# Antibody Fv variants against a bacterial CSD domain-containing protein

The target is a CSD domain-containing protein from bacteria.

Target sequence: MSVNGKVKWFNGTKGYGFIAREDKEKDVFVHISAVKAAGLNALKQGEDVIFDVDIAAKGPCAVNLQKTDILPHESK

Starting Fv, numbered sequentially along each chain: VH: EVQLVQSGAEVKKPGESLKISCKGSGYSFTHHLIGWVRQMPGKGLEWMGYIDPGYSSIRYSEKFKVQVTISADKSISTAYLQWSSLKASDTAMYYCARLVELEPGVYTYGVWGQGTLVTVSS VL: DIVMTQTPLSLSVTPGQPASISCRSSQSLENERWPNSLHWYLQKPGQSPQLLIYEASNRFSGVPDRFSGSGSGTDFTLKISRVEAEDVGVYYCMQNLEPPVTFGQGTKVEIK

Predicted complex (target, then binder):
Amino acid sequence: MSVNGKVKWFNGTKGYGFIAREDKEKDVFVHISAVKAAGLNALKQGEDVIFDVDIAAKGPCAVNLQKTDILPHESK
Amino acid sequence: EVQLVQSGAEVKKPGESLKISCKGSGYSFTHHLIGWVRQMPGKGLEWMGYIDPGYSSIRYSEKFKVQVTISADKSISTAYLQWSSLKASDTAMYYCARLVELEPGVYTYGVWGQGTLVTVSS
Amino acid sequence: DIVMTQTPLSLSVTPGQPASISCRSSQSLENERWPNSLHWYLQKPGQSPQLLIYEASNRFSGVPDRFSGSGSGTDFTLKISRVEAEDVGVYYCMQNLEPPVTFGQGTKVEIK
């Protein structure tokens, strides 16, 4: 269901990126619309995230994205 | 080399069950969706659904969701299409196809099996 | 469901002459997330379908440059600048913007 992953790269100008899954499965496409739905403007390489994989007609993409590296010590 | 090899042609009678296979090789089976496409004799292509073997997640075309079962066995890199009770109208060629990522965010069916002819007649 | 309509359904072409196939969708095949989600396949006699063109205009690897695609929104065209004997078969457009994935009816191309 939900998958842990780490942002591989994200291009804000192109409006998409890829997330490397923690379970070593194929990287998952993430569109800026999912990033904005999470209350974010962009993603940065190396950020830890949790997300669901939507298997739509075009294939797998990340939805219901949340950053998991925003633990209490990161909120200084 | 990426290949999808399907099981051989089948001749069946109405009411019989059937399970046909699609074996993937040359790639990580759990990293790619496998779709099934029907082609009735002399007719066009119809998408039946797909499976994500990595998640065991399945999506069916509404037309086919009560007629067939899609499954996979990742230990032998094989996807399946299955009927519990065949009808004469199930006579068709059945293809499996692997969803490929051609460019970042661009997906379509780029690798196809050779097809399995299923003939259902009295 | 997005309906894909191909015209003509059949073409008989003198070798070396051009061919043109139209595909129209019942709704736009692009939105804010996905560009032109329209692809072209060729099924040669006795063979599995093979990808020719993806996202309306991009040739798949190994596809000869006599094949070209164009169009956007709801109207798309596949052109063969000079038809060769190996080009015979049935051409399908396919959309994958929204499930279910749907194909056009097919256009049979023959040499006369």
């Amino acid at each position: 269901m939900s998958v842990n992953g780490k942002v591989k790269w994200f291009n804000g100008t192109k409006g998409y990126g890829f997330i490397a899954r923690e379970d070593k499965e194929k990287d998952v496409f993430v569109h800026i619309s999912a990033v904005k739905a999470a209350g974010l403007n962009a993603l940065k390489q190396g950020e830890d995230v949790i997300f669901d994989v939507d298997i739509a007609a075009k294939g797998p993409c990340a939805v219901n994205l949340q950053k998991t590296d925003i633990l209490p010590h990161e909120s200084k | 080399e990426v290949q999808l090899v399907q099981s051989g042609a089948e001749v069946k009678k109405p009411g019989e069950s059937l399970k046909i296979s699609c074996k993937g090789s040359g790639y990580s089976f759990t990293h790619h969706l496998i779709g099934w496409v029907r082609q009735m004799p002399g007719k066009g292509l119809e998408w039946m659904g797909y499976i994500d073997p990595g998640y065991s997640s399945i999506r069916y075309s509404e037309k086919f969701k009560v007629q067939v079962t899609i499954s996979a066995d990742k230990s032998i890199s094989t996807a399946y299409l299955q009927w519990s009770s065949l009808k004469a109208s199930d006579t068709a060629m059945y293809y499996c196809a692997r969803l490929v990522e051609l460019e970042p965010g661009v997906y379509t069916y780029g690798v196809w099996g050779q097809g399995t002819l299923v003939t259902v007649s009295s | 469901d997005i309906v894909m309509t191909q015209t003509p359904l059949s073409l008989s072409v003198t070798p070396g002459q051009p061919a043109s196939i139209s595909c129209r969708s019942s709704q736009s095949l692009e939105n804010e997330r996905w560009p032109n989600s329209l692809h072209w396949y060729l099924q040669k006699p006795g063979q599995s379908p093979q990808l020719l063109i993806y996202e309306a205009s991009n040739r798949f690897s190994g596809v000869p440059d006599r094949f070209s695609g164009s169009g956007s929104g709801t109207d798309f065209t596949l052109k063969i600048s000079r038809v060769e004997a190996e080009d015979v078969g049935v051409y399908y457009c396919m959309q994958n913007l929204e499930p279910p994935v749907t194909f056009g009816q097919g256009t049979k191309v023959e040499i006369k």

All structures and binding effects described here are computed predictions, and none has been measured in an experiment.

## 1. VL S37T

VL S37T is inferior to the starting design by the score. Threonine keeps the hydroxyl of this CDR-L1 serine and adds a methyl branch close to the backbone. Neither antibody can be placed reliably on the target, so no contact explains the loss. The starting design remains the current lead.

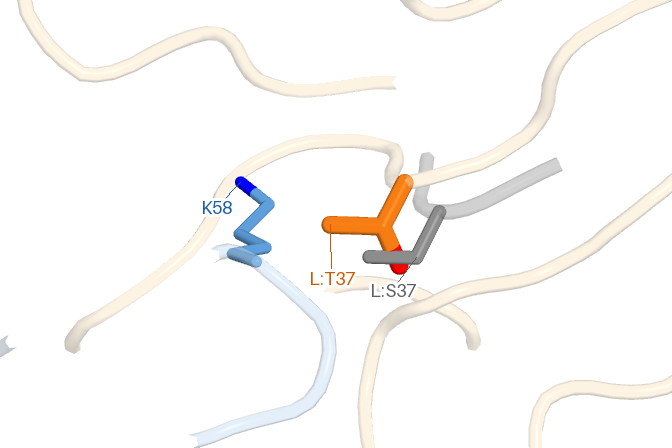
VL S37T is shown with target K58, with the old side chain in gray, the new one in orange and the target in blue. These views use one predicted model apiece and draw its polar contacts as dashes; the discussion ignores those that don't recur across predictions.

## 2. VH G105A

With VH G105A, predicted affinity is essentially unchanged. The new alanine in CDR-H3 rests against target Y16 and F29, whereas the current lead has no dependable pose for comparison. A methyl group is a reasonable partner for two aromatic rings, but it brings no clear advantage here, and glycine stays.

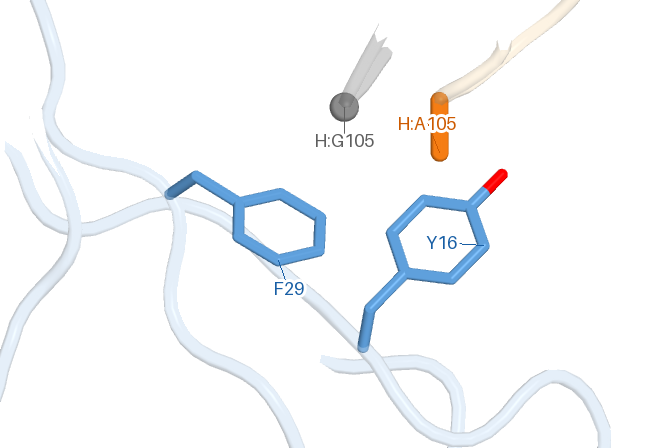
VH G105A is shown with target Y16 and F29.

## 3. VH L33I

VH L33I scores about level with the current lead. The mutation preserves the size and hydrophobicity of this CDR-H1 side chain while moving its branch nearer the backbone. The binding mode is uncertain with either residue, and the mutation is not adopted in this trial.

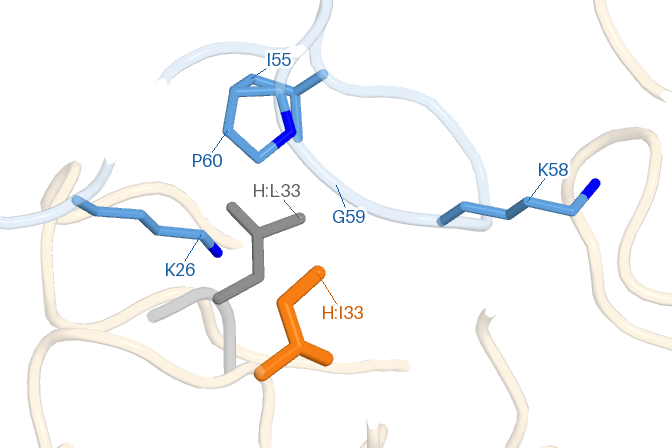
VH L33I appears with target K26, I55, K58, G59 and P60.

## 4. VL S37Y

The mutation VL S37Y decreases predicted affinity. Tyrosine also carries a hydroxyl, but at the far end of a bulky ring that may be hard to accommodate in CDR-L1. This is only an inference, since neither design settles into a trustworthy pose. Serine is retained.

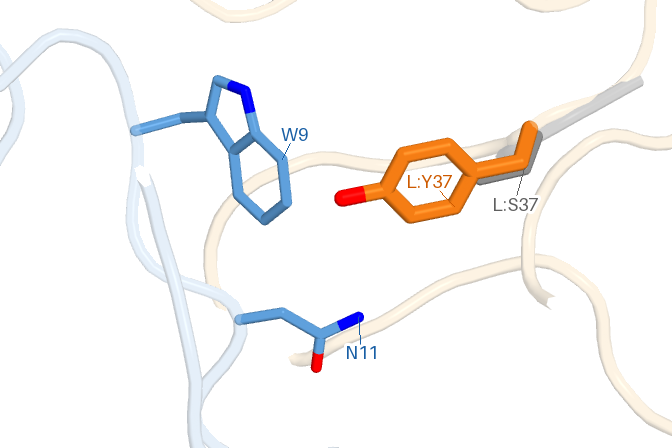
VL S37Y is shown with target W9 and N11, with the old binder superimposed on the new pose.

## 5. VL S37E

VL S37E is inferior to the current lead by the score. A short, neutral CDR-L1 side chain gives way to a longer, negatively charged one. The complex is poorly defined both before and after, so the effects of size and charge cannot be separated. The starting design is still the current lead.

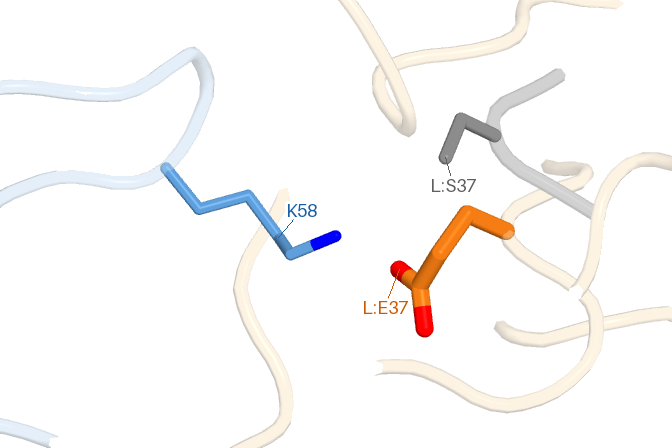
VL S37E is drawn with target K58.

## 6. VH L33I + VH Y107S

With VH L33I + VH Y107S, predicted affinity increases greatly. Where the starting design has no reliable pose, this variant has a defined one. VH I33 in CDR-H1 lies against target G59, while VH S107 in CDR-H3 contacts target K58 and hydrogen bonds to its backbone.

Because VH L33I alone makes little difference in trial 3, the gain points to VH Y107S, by itself or in cooperation with the isoleucine. A small serine can plausibly approach the target loop's backbone where a tyrosine ring would obstruct it. Both mutations pass into the current lead.

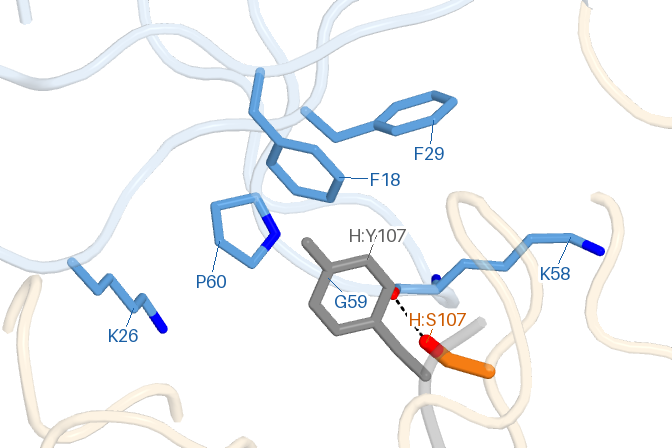
VH Y107S is shown with target F18, K26, F29, K58, G59 and P60.

## 7. VH H31G + VL R33M

The pair VH H31G + VL R33M is inferior by the score. In CDR-H1, VH H31 leans on target K26 and forms a backbone hydrogen bond to it, whereas glycine only grazes that lysine. In CDR-L1, methionine loses the backbone hydrogen bond from VL R33 to target H31, although it keeps the packing there and also reaches target F29 and C61.

New hydrogen bonds join VH S28 to target E25, the VH G54 backbone to target K24, and the VL E32 backbone to target H31. These evidently do not compensate. Either mutation could be responsible, and neither is kept.

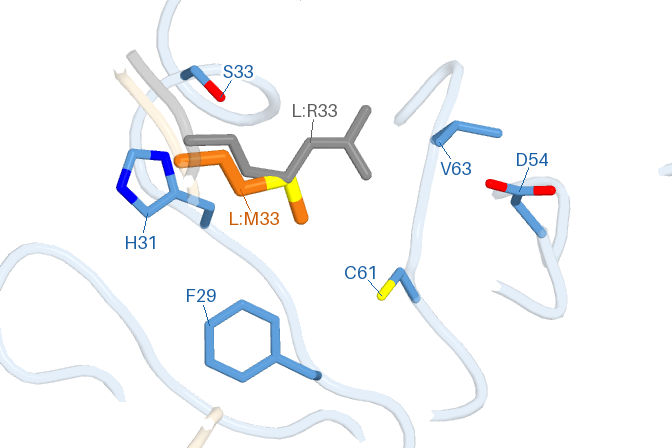
VL R33M appears with target F29, H31, S33, D54, C61 and V63.

## 8. VH S107Q + VL S37Y

VH S107Q + VL S37Y decreases predicted affinity sharply. In the current lead, two serines converge on target K58: VH S107 in CDR-H3 hydrogen bonds to its backbone, and VL S37 in CDR-L1 supplies another hydrogen bond. With both enlarged, the antibody no longer has a well-defined pose.

Crowding around the lysine is a likely cause, and would fit the earlier losses with threonine, tyrosine and glutamate at VL 37. The glutamine's share of the loss is unknown. Both serines stay.

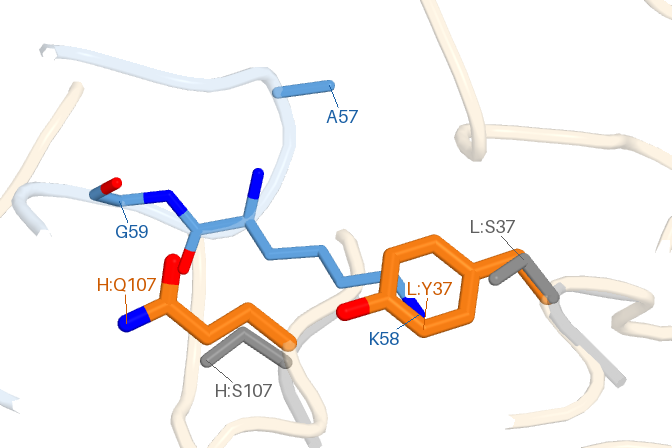
VL S37Y and VH S107Q are shown with target A57, K58 and G59, with the variant superimposed on the earlier design's pose.

## 9. VH S28T

VH S28T is superior to the current lead by the score. Neither serine nor threonine at this CDR-H1 position makes a persistent contact with the target. The one contact gained is on the other chain, a hydrogen bond from the VL E32 backbone to target H31. The branched side chain may influence the shape of its loop, but the local contacts do not explain the gain. The mutation joins the current lead.

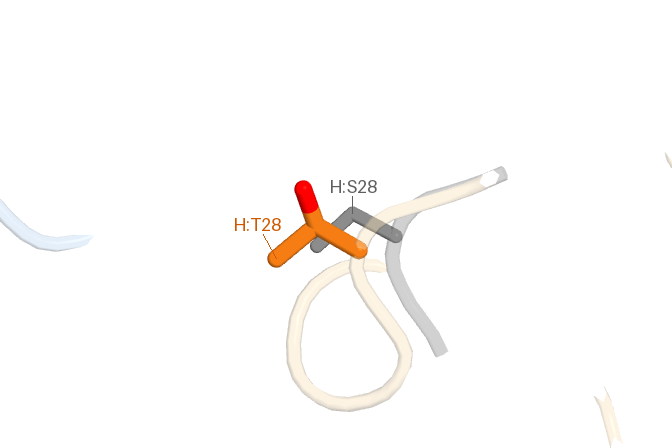
VH S28T is shown with no target residue near enough to be drawn.

## 10. VL R33I

For VL R33I, predicted affinity decreases by a large margin. Arginine and isoleucine both sit against target H31, so the contacts leave the result unexplained. This CDR-L1 position may benefit from arginine's positive charge, or may accommodate a residue branched near the backbone poorly. Arginine is retained.

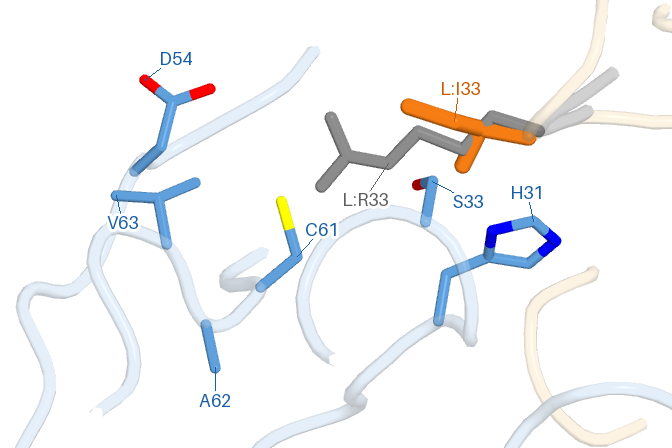
VL R33I is drawn with target H31, S33, D54, C61, A62 and V63.

## 11. VH Y50F + VH P104V

The combination VH Y50F + VH P104V is inferior by the score. In CDR-H2, VH Y50 hydrogen bonds to the backbone of target I55, A56 and A57 and touches A57. Phenylalanine lacks the hydroxyl and offers only nonpolar contact with target I55 and A56. In CDR-H3, valine keeps the proline's contacts with target Y16 and F18 and adds F29.

The cost could come from the lost hydrogen bonds or from freeing a loop that proline restrains. The trial does not distinguish these, and both mutations are dropped.

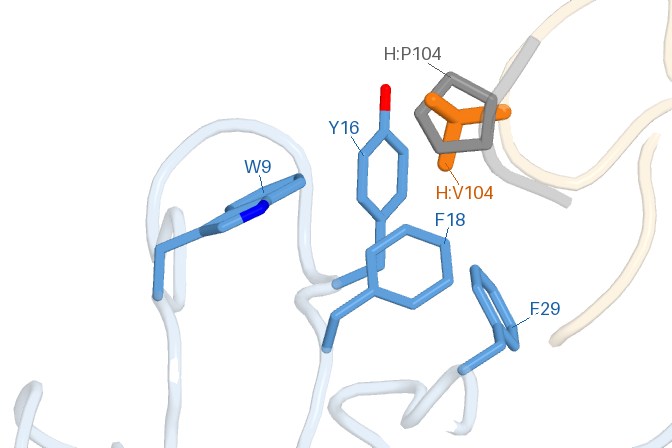
VH P104V is shown with target W9, Y16, F18 and F29.

## 12. VH G105D + VL R33Q

VH G105D + VL R33Q is far inferior to the current lead by the score. VH G105 in CDR-H3 only brushes target F29 and K58, while aspartate presses against target Y16 and F29. Glutamine in CDR-L1 keeps the arginine's contact with target H31, and the VL N96 backbone gains a hydrogen bond to target K58.

A carboxylate beside aromatic rings may shed water without finding a polar partner, a cost that alanine in trial 2 would not pay. However, VL R33 is also lost, as in two other inferior variants, so the aspartate cannot be singled out. The current lead stands.

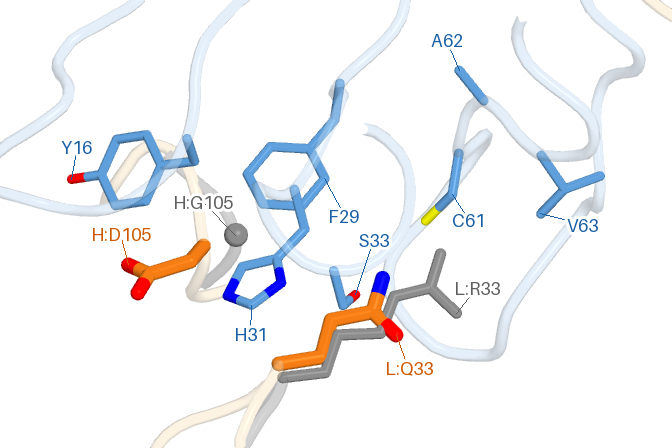
VL R33Q and VH G105D appear with target Y16, F29, H31, S33, C61, A62 and V63.

## 13. VH R59Q

VH R59Q leaves predicted affinity about where it is. This CDR-H2 arginine makes only glancing contact with target D54 and I55, and glutamine makes none that lasts, which suggests a peripheral position. The hydrogen bond from the VL E32 backbone to target H31 also disappears, casting doubt on it as the source of the gain in trial 9. The mutation is not carried forward.

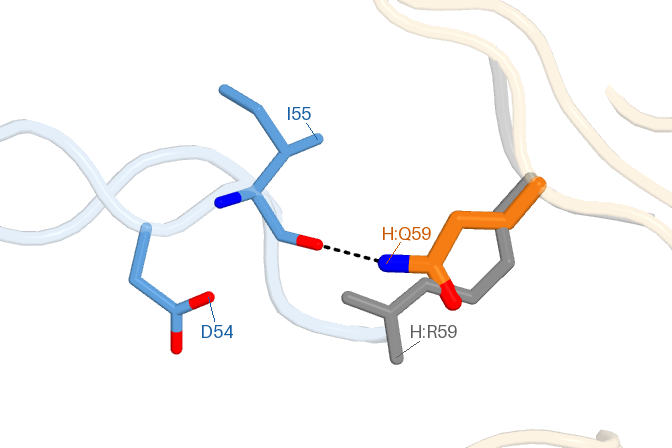
VH R59Q is shown with target D54 and I55.

## 14. VL P99Y

With VL P99Y, predicted affinity increases. Proline at this CDR-L3 position touches only target A57. Tyrosine covers both target A56 and A57 and hydrogen bonds to the backbone of A56. Meanwhile VH Y50 gives up its hydrogen bonds to the backbone of target I55, A56 and A57, and settles against I55.

Alanines leave the nearby backbone accessible, so a flat ring with a hydrogen bond donor plausibly suits this stretch well enough to outweigh the lost bonds. The variant becomes the current lead.

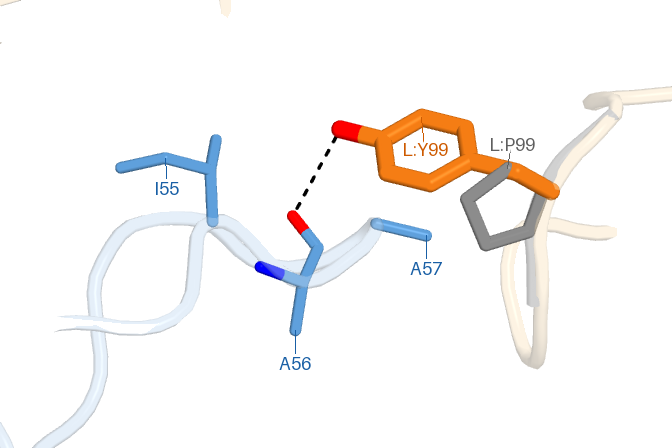
VL P99Y is drawn with target I55, A56 and A57.

## 15. VL N96H

VL N96H brings a steep decrease in predicted affinity. The CDR-L3 asparagine lies against target K58, and with histidine in its place the antibody cannot be positioned with confidence. The larger, rigid ring may not fit beside the lysine, in keeping with the other enlargements around that residue. Asparagine stays.

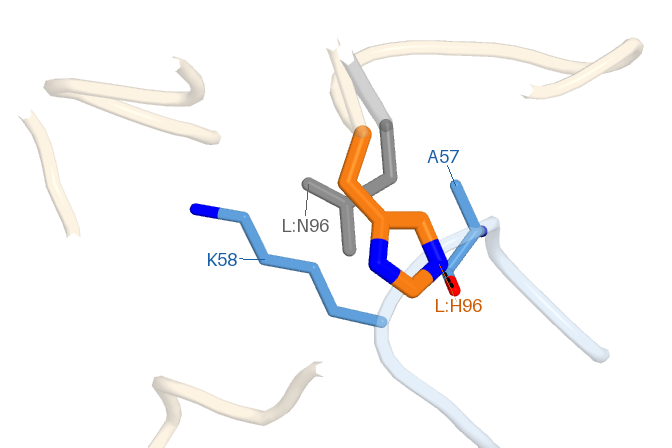
VL N96H is shown with target A57 and K58.

## 16. VL Y99W

VL Y99W is comparable to the current lead by the score. Tryptophan in CDR-L3 keeps the contacts with target A56 and A57 and extends to I55, while the hydrogen bond moves from the backbone of target A56 to that of I55. Either aromatic donor seems to serve, and the extra surface brings no clear benefit. Tyrosine is retained.

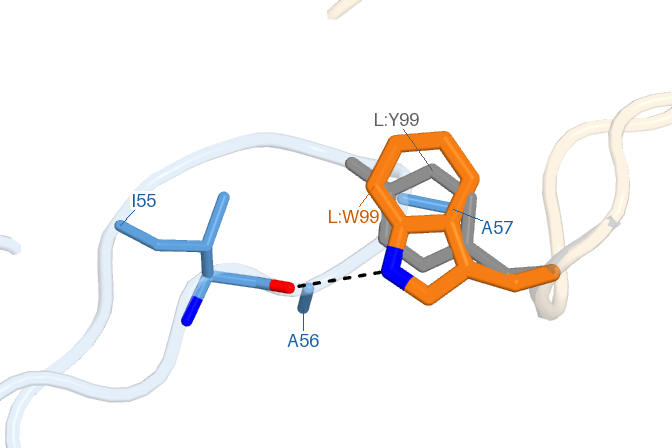
VL Y99W appears with target I55, A56 and A57.

## 17. VH H31N

After VH H31N, predicted affinity is much the same. Asparagine reproduces the contacts of the CDR-H1 histidine: a hydrogen bond to target E25, a backbone hydrogen bond to target K26, and packing against that lysine. This likeness probably explains the tie. Nearby, target K24 gains a hydrogen bond from the VH G54 backbone and contact with VH Y55, which loses its hydrogen bond to target R21. The current lead is unchanged.

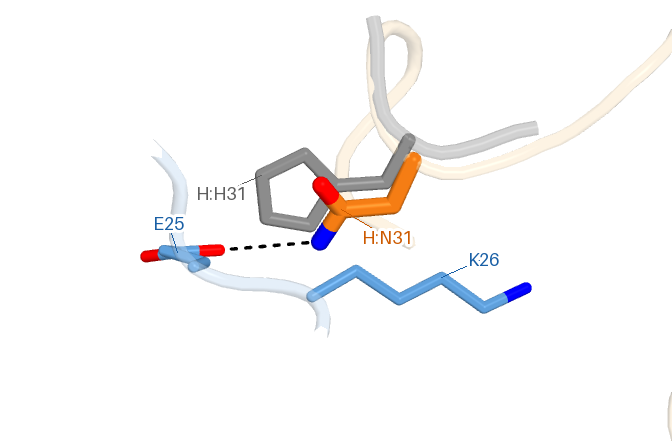
VH H31N is shown with target E25 and K26.

## The best design and what the target favors

The best design is the variant from trial 14, which carries VH S28T + VH L33I + VH Y107S + VL P99Y. It is far superior to the starting design by the score, and its interface is predicted with confidence.

Final sequence: VH: EVQLVQSGAEVKKPGESLKISCKGSGYTFTHHIIGWVRQMPGKGLEWMGYIDPGYSSIRYSEKFKVQVTISADKSISTAYLQWSSLKASDTAMYYCARLVELEPGVSTYGVWGQGTLVTVSS VL: DIVMTQTPLSLSVTPGQPASISCRSSQSLENERWPNSLHWYLQKPGQSPQLLIYEASNRFSGVPDRFSGSGSGTDFTLKISRVEAEDVGVYYCMQNLEYPVTFGQGTKVEIK

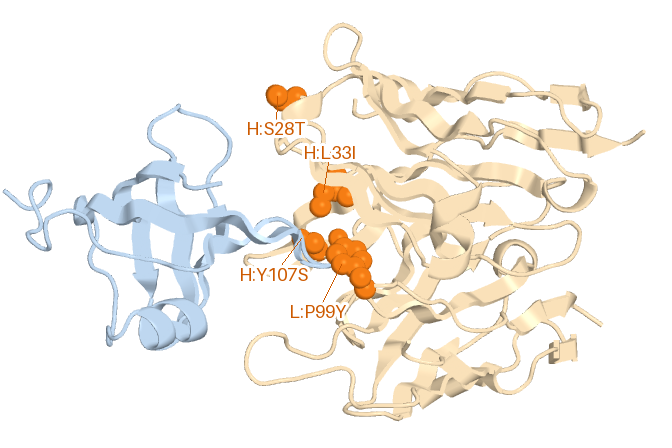
The whole final complex is shown with the target in pale blue, the binder in pale orange and the side chains that differ from the start as orange spheres.

Above all, the predictions favor a close fit around target K58. VH S107 and VL S37 hydrogen bond to it, while VH L99, VL W34 and VL N96 pack around it. Small polar side chains are preferred at VH 107, VL 37 and VL 96.

Along target I55 to A57, the predictions favor aromatic residues. VL 99 does about equally well with tyrosine or tryptophan, each able to donate a hydrogen bond to the target backbone. VH Y50 meets target I55, and VH Y55 spans target R21, V53, I55 and P60, although neither tyrosine is tested alone.

Elsewhere, the modelled preferences are histidine or asparagine at VH 31 for target E25 and K26, arginine at VL 33 beside target H31, and threonine at VH 28 for reasons the contacts do not reveal. Near the target's aromatic Y16, F18 and F29, proline at VH 104 and glycine or alanine at VH 105 are accepted.

The predictions argue most clearly against added bulk around target K58 and against isoleucine at VL 33. They also suggest caution with VH H31G, VH Y50F, VH P104V, VH G105D and the other replacements of VL R33, although these are seen only in pairs.